User: The target is the bacterial protein BolA: MQTEQILARLSEHFADGTFDVQGEGNHVDVQVVSEAFAGLRPVRRQQLVYAAVNDLIRDGSLHAINIKALTPAEAE

The starting design is a 90-residue minibinder: DEEIELVREMMEPSVVYMSEEEAKVYTKGFLKTLSLELLREARKDSEEAIRIVESSEKVQKEFPEVSKEQILRNLRNLLKYVEERIKELQ

Structure prediction before any mutation:
Amino acid sequence: MQTEQILARLSEHFADGTFDVQGEGNHVDVQVVSEAFAGLRPVRRQQLVYAAVNDLIRDGSLHAINIKALTPAEAE
Amino acid sequence: DEEIELVREMMEPSVVYMSEEEAKVYTKGFLKTLSLELLREARKDSEEAIRIVESSEKVQKEFPEVSKEQILRNLRNLLKYVEERIKELQ
């Protein structure tokens, strides 16, 4: 299951993170809540999440990923 | 320093050490994840990062292992790819 692989990669990359991964077909919605995003511009937050999972996207089984990256304060 | 942090963010540390071909594939894959709104933000930030590097030497002192020319090449490539992606979505 792609969602389980995505969760595993996110957990390795964001040790203090909370994750919500929802998928239908080739489309996946990912929310990451982590203090690692504090002070970062939105594009940089996207890049950090992409870096954690990019090899799964490159293997061709996933065509679209929607990323939401929040600090814990923003998620409350 | 806000200017140094902008350049650091736009250079993406993992991309700096990739071959040009690897960097192109990685960056284009990343840009496909961005909304048009975020792509426009990335375009603005890339343009500002280039201006900062062109106007001062303080960024080169922060990244002593990378030449000014390589920093500018990476940033200009990033801007080019961002502009290409924006065209695809418009």

Where do they meet?

Advisor: On a mostly helical patch of BolA. Binder Phe30 lies against target Val43, Gln46, Gln47 and Tyr50, with binder Tyr26, Thr33, Leu34 and Leu38 packing nearby. Binder Glu9 and Glu12 form salt bridges with target Arg41 and Arg44, respectively. All structures and binding outcomes here are computed, with no experiments behind them.

User: Call the best design so far the reference. Do E12D, F30N and E41A together give stronger binding than the start?

Advisor: No, predicted binding weakens sharply. The edits shorten binder Glu12, replace the central Phe30 ring with a small amide, and trim binder Glu41, which rests on target Pro42 and Val43. The mutant has no reliable placement, so its contacts are unknown and no single edit can be blamed. The start remains the reference.

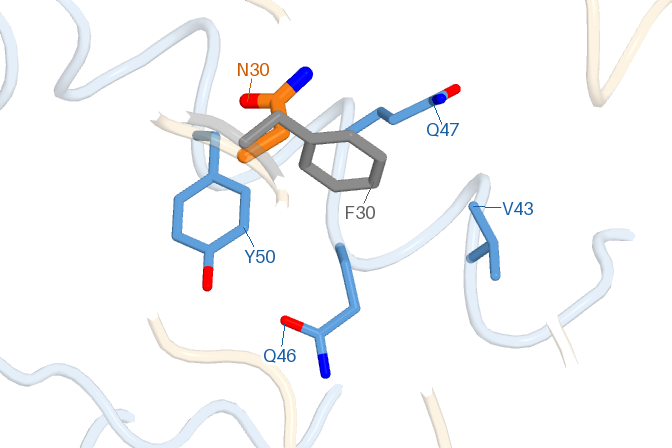
F30N beside target Val43, Gln46, Gln47 and Tyr50, with the old side chain gray, the new one orange and target residues blue. Each close-up shows one of several predicted models, with close polar atoms joined by dashes; some don't hold up in repeat predictions, and the text doesn't count them.

User: Tell me what I4L does to affinity.

Advisor: It leaves predicted affinity about the same. Neither isoleucine nor leucine at this position in the binder's first helix keeps contact with BolA. The edit is dropped.

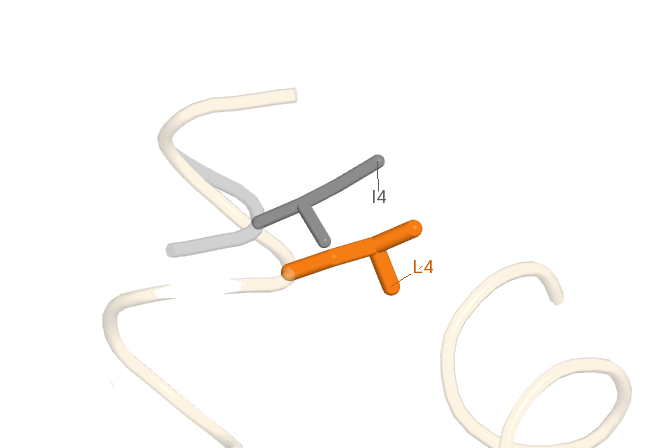
I4L, with no target residue near enough to draw.

User: Determine whether the E12G, P13F, Y26T mutant retains, exceeds or falls short of the reference's binding.

Advisor: It falls short in the prediction. Binder Gly12 cannot bridge to target Arg44, and Thr26, in the second helix, only grazes target Tyr50 and Asn54, where tyrosine packs. The new Phe13 does settle against target Gln47 and Ala51, and binder Asp45 gains a bridge to target Arg41, but the losses apparently outweigh these gains. None of the edits is kept.

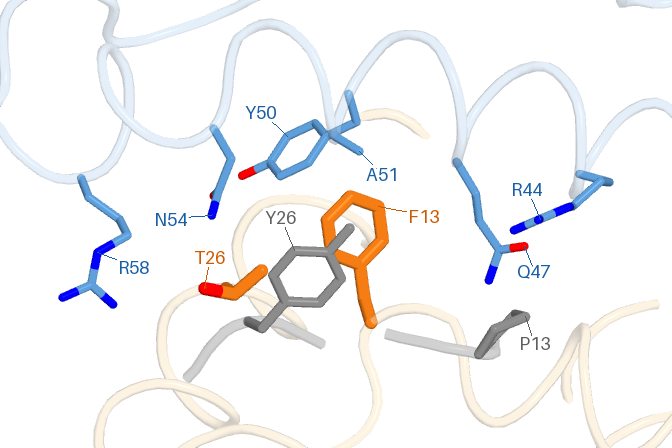
Y26T and P13F with target Arg44, Gln47, Tyr50, Ala51, Asn54 and Arg58.

User: Characterise the binding outcome of L34F.

Advisor: Modelled binding is essentially unchanged. Leucine in this binder loop touches target Gln46, and the larger phenylalanine also reaches Val43. Elsewhere, binder Thr33 gains a backbone hydrogen bond with target Ile67, while binder Glu9 trades its salt bridge to target Arg41 for a hydrogen bond. These and other shifts seem to cancel, and Leu34 stays.

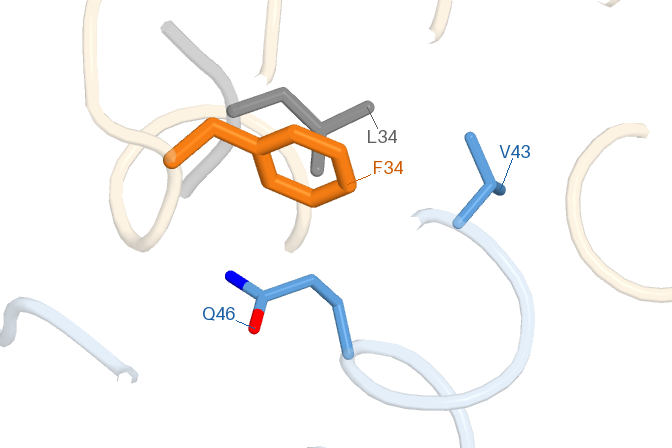
L34F with target Val43 and Gln46.

User: Say whether D45T raises binding.

Advisor: It doesn't; predicted binding is flat. From the binder's third helix, aspartate and threonine, both short, merely brush target Arg41, so there is probably little to lose by removing the charge. The reference stands.

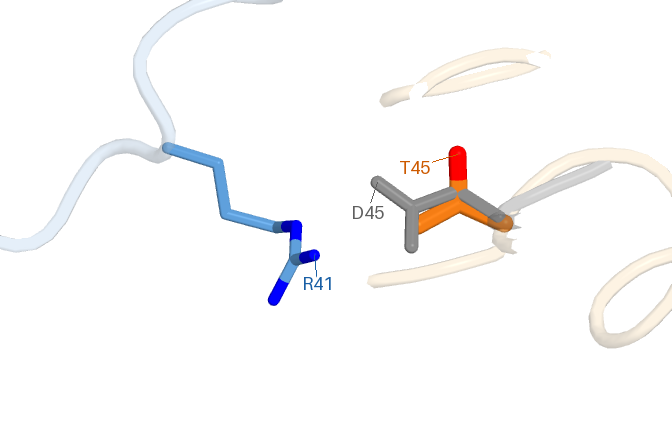
D45T with target Arg41.

User: What is your best estimate: does L38K strengthen, weaken or preserve binding?

Advisor: It weakens it greatly, by this estimate. Leu38, in the binder's third helix, packs against target Val43 and Gln46, whereas the lysine mutant finds no dependable binding mode. A likely reason is the cost of putting a charge against nonpolar valine, on a patch already bearing arginines. Leu38 stays.

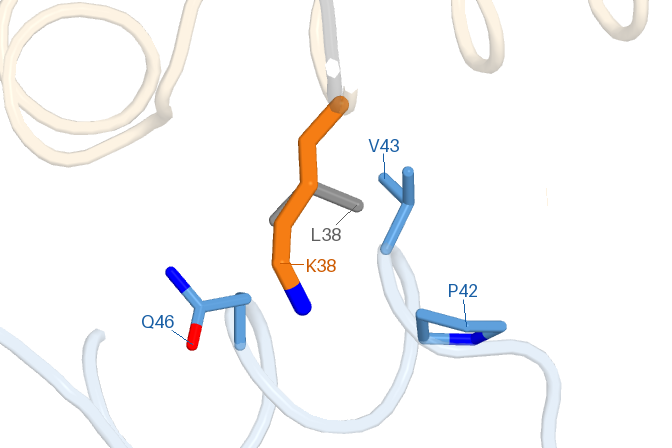
L38K laid onto the earlier design's pose, with target Pro42, Val43 and Gln46.

User: Does F30Q bring about stronger binding than the reference's?

Advisor: No, computed binding is far weaker. Phe30, in the binder's second helix, spans target Val43, Gln46, Gln47 and Tyr50, and with glutamine the complex becomes uncertain. A flexible polar amide presumably cannot replace that broad nonpolar ring, which also fits the earlier mutant containing F30N. Phe30 stays.

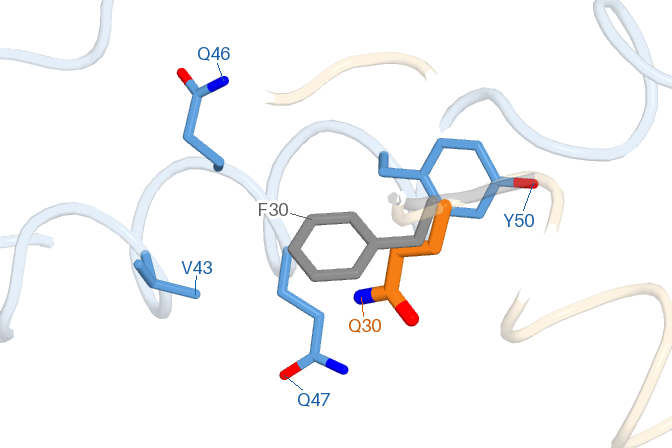
F30Q laid onto the earlier design's pose, with target Val43, Gln46, Gln47 and Tyr50.

User: Tell me what E2Q does to affinity.

Advisor: It leaves it much the same, as modelled. Glu2, near the binder's N-terminus, only skims target Arg41, and glutamine makes no lasting contact. Binder Thr33 also slips off target Ile65 at no evident cost. The edit is not kept.

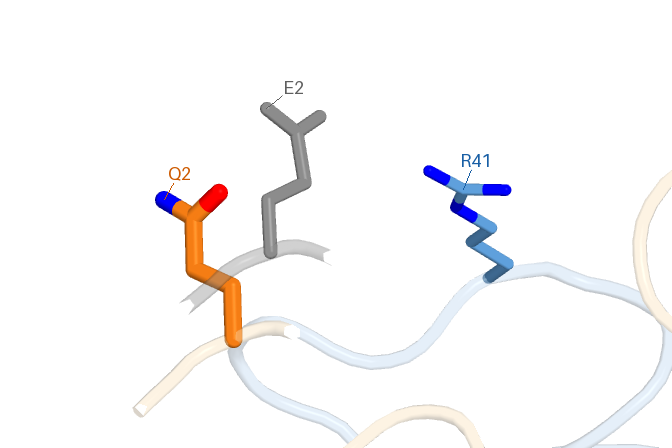
E2Q with target Arg41.

User: Determine whether D45E retains, exceeds or falls short of the reference's binding.

Advisor: It exceeds it by a large predicted margin. Where binder Asp45 hardly reaches target Arg41, Glu45 packs against it and forms a salt bridge. The extra methylene probably brings the charge into range, which neither aspartate nor threonine manages in this background. Other contacts shift too, with binder Glu9 gaining a backbone hydrogen bond to target Gln47. This mutant becomes the reference.

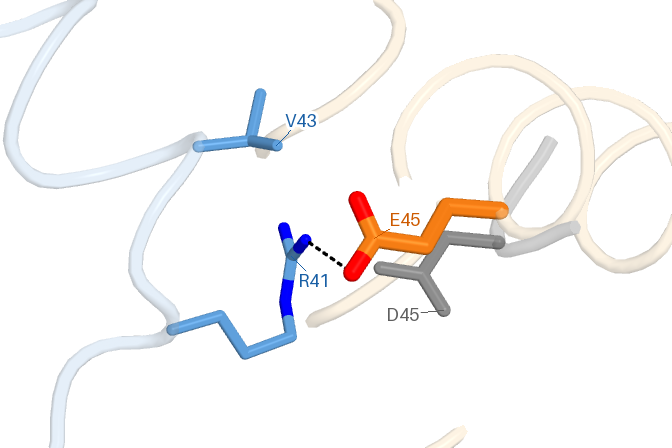
D45E with target Arg41 and Val43.

User: Characterise the outcome of E9H, G29L and L38T together.

Advisor: Predicted binding is severely impaired. In the reference, binder Glu9 pairs with target Arg41, binder Gly29 grazes target Tyr50, and binder Leu38 covers target Val43 and Gln46. The mutant cannot be placed with confidence. Losing the acid or the leucine could explain this, but their effects are not separated. All three edits are dropped.

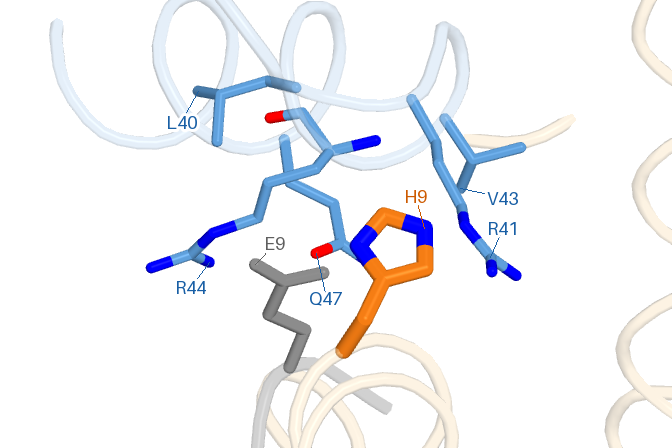
E9H with target Leu40, Arg41, Val43, Arg44 and Gln47.

User: Say whether combining F30Y, E41N and E45R raises binding.

Advisor: It doesn't; it lowers predicted binding steeply, leaving no trustworthy pose. E45R puts a positive charge where the binder pairs with target Arg41, and F30Y adds a hydroxyl to the central ring. Either might hurt, while binder Glu41 has only faint contacts to lose. This does not show that tyrosine alone would fail. The reference stands.

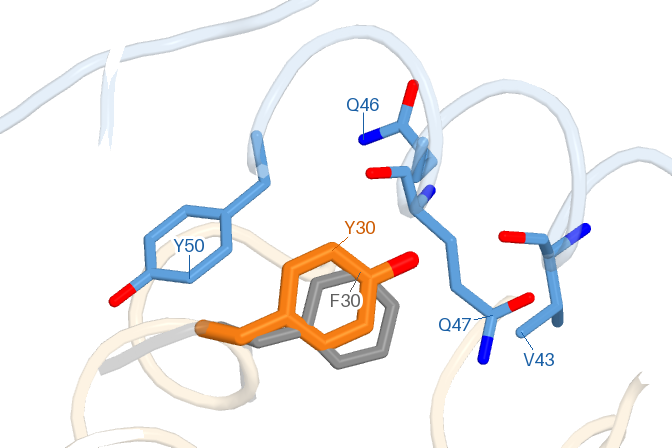
F30Y laid onto the earlier design's pose, with target Val43, Gln46, Gln47 and Tyr50.

User: Could you estimate whether M10L, G29R and F63L together strengthen, weaken or preserve binding?

Advisor: They strengthen it, by this estimate. Binder Arg29 brushes target Tyr50, as glycine does, and extends to Ile57 and Arg58. Binder Leu10 keeps methionine's light touch on target Arg41 and adds one on Gln47. Binder loop position 63 has no steady contact either way. Such faint contacts don't explain the gain or single out an edit. All three enter the new reference.

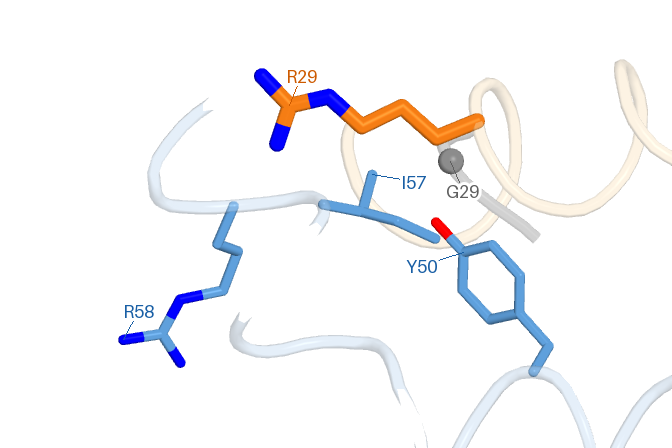
G29R with target Tyr50, Ile57 and Arg58.

User: Does Y17G bring about stronger binding?

Advisor: No; predicted binding roughly matches the reference. This binder loop position holds no contact with BolA as tyrosine or glycine, probably why the ring is dispensable. The edit is not carried forward.

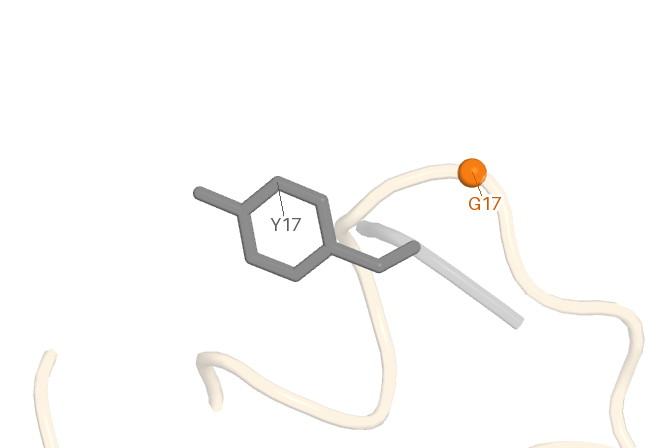
Y17G, with no target residue near enough to draw.

User: Tell me what E12D alone does to affinity.

Advisor: It lowers predicted affinity. Asp12, in the binder's first helix, still bridges to target Arg44 and adds packing on Gln47. However, binder Glu9 loses its own bridge to Arg44, and binder Glu45 and Phe30 stop packing on target Arg41 and Val43, respectively. The shorter acid may keep its partner by pulling the interface out of alignment. Glu12 stays.

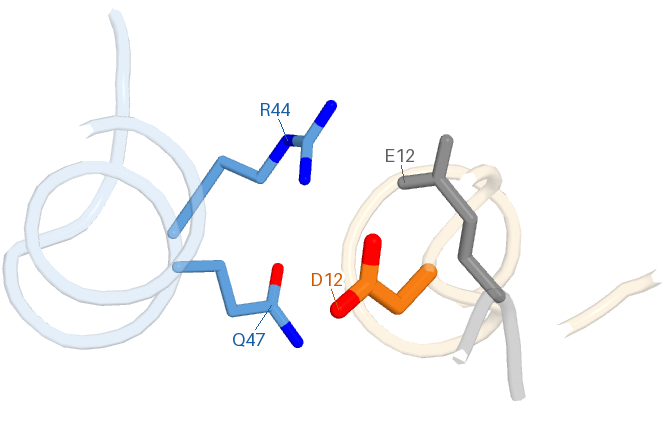
E12D with target Arg44 and Gln47.

User: Determine whether S55T retains, exceeds or falls short of the reference's binding.

Advisor: It retains it, as computed. Neither side chain at this third-helix position engages BolA. Binder Phe30 loses contact with target Val43 here too, suggesting that this loss alone costs little. The reference is unchanged.

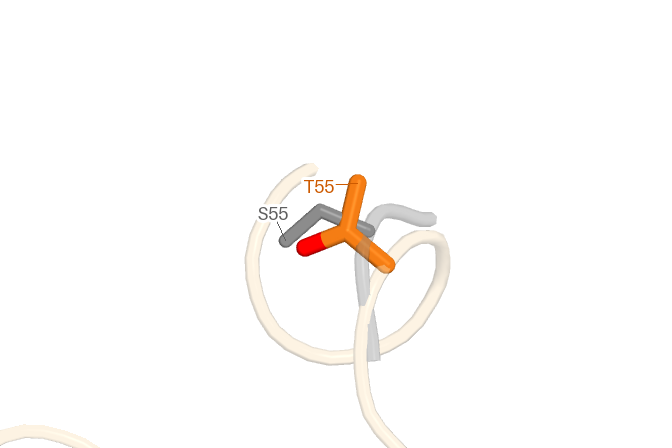
S55T, with no target residue near enough to draw.

User: Characterise the binding outcome of S14E.

Advisor: Modelled binding is impaired. Ser14, in the binder's first helix, has no steady contact, while glutamate grazes target Ala51 and Asn54. Meanwhile, binder Glu9 and Glu12 both lose their bridges to target Arg44. The new acid finds no positive partner and may displace the helix. Ser14 stays.

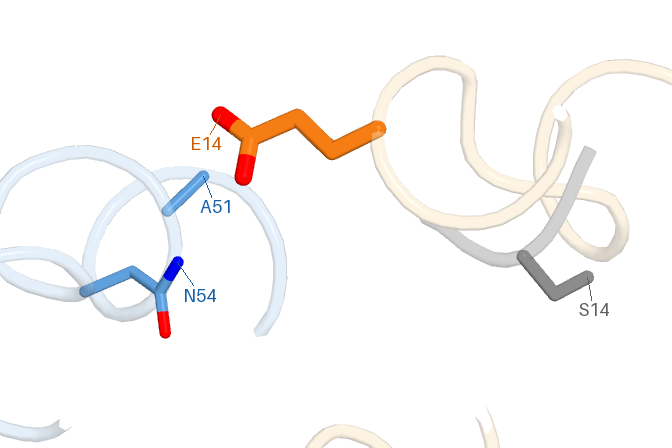
S14E with target Ala51 and Asn54, the old binder laid onto the new pose.

User: Which design is best overall?

Advisor: The one carrying D45E, M10L, G29R and F63L, which has a confidently modelled interface and is predicted to bind far better than the start: DEEIELVRELMEPSVVYMSEEEAKVYTKRFLKTLSLELLREARKESEEAIRIVESSEKVQKELPEVSKEQILRNLRNLLKYVEERIKELQ

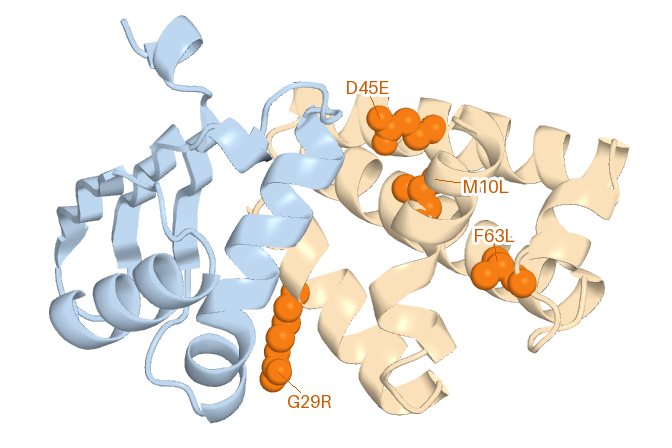
The final complex, with the target pale blue, the binder pale orange and side chains that differ from the start as orange spheres.

User: What does BolA want from a binder?

Advisor: The predictions favor a nonpolar centre bordered by long acids. Binder Phe30 and Leu38 supply a ring and an aliphatic side chain to the target surface from Pro42 to Tyr50, supported by binder Tyr26, Thr33 and Leu34, where phenylalanine is also tolerated. Glutamates at binder positions 9, 12 and 45 pair with target Arg41 and Arg44. Binder Leu10, Arg29 and Leu63 are favored as a set, their individual roles unknown.

The predictions disfavor polar or charged replacements at binder positions 30 and 38, the shorter aspartate at 12 or 45, and an added glutamate at 14, which comes with the loss of the bridges to target Arg44.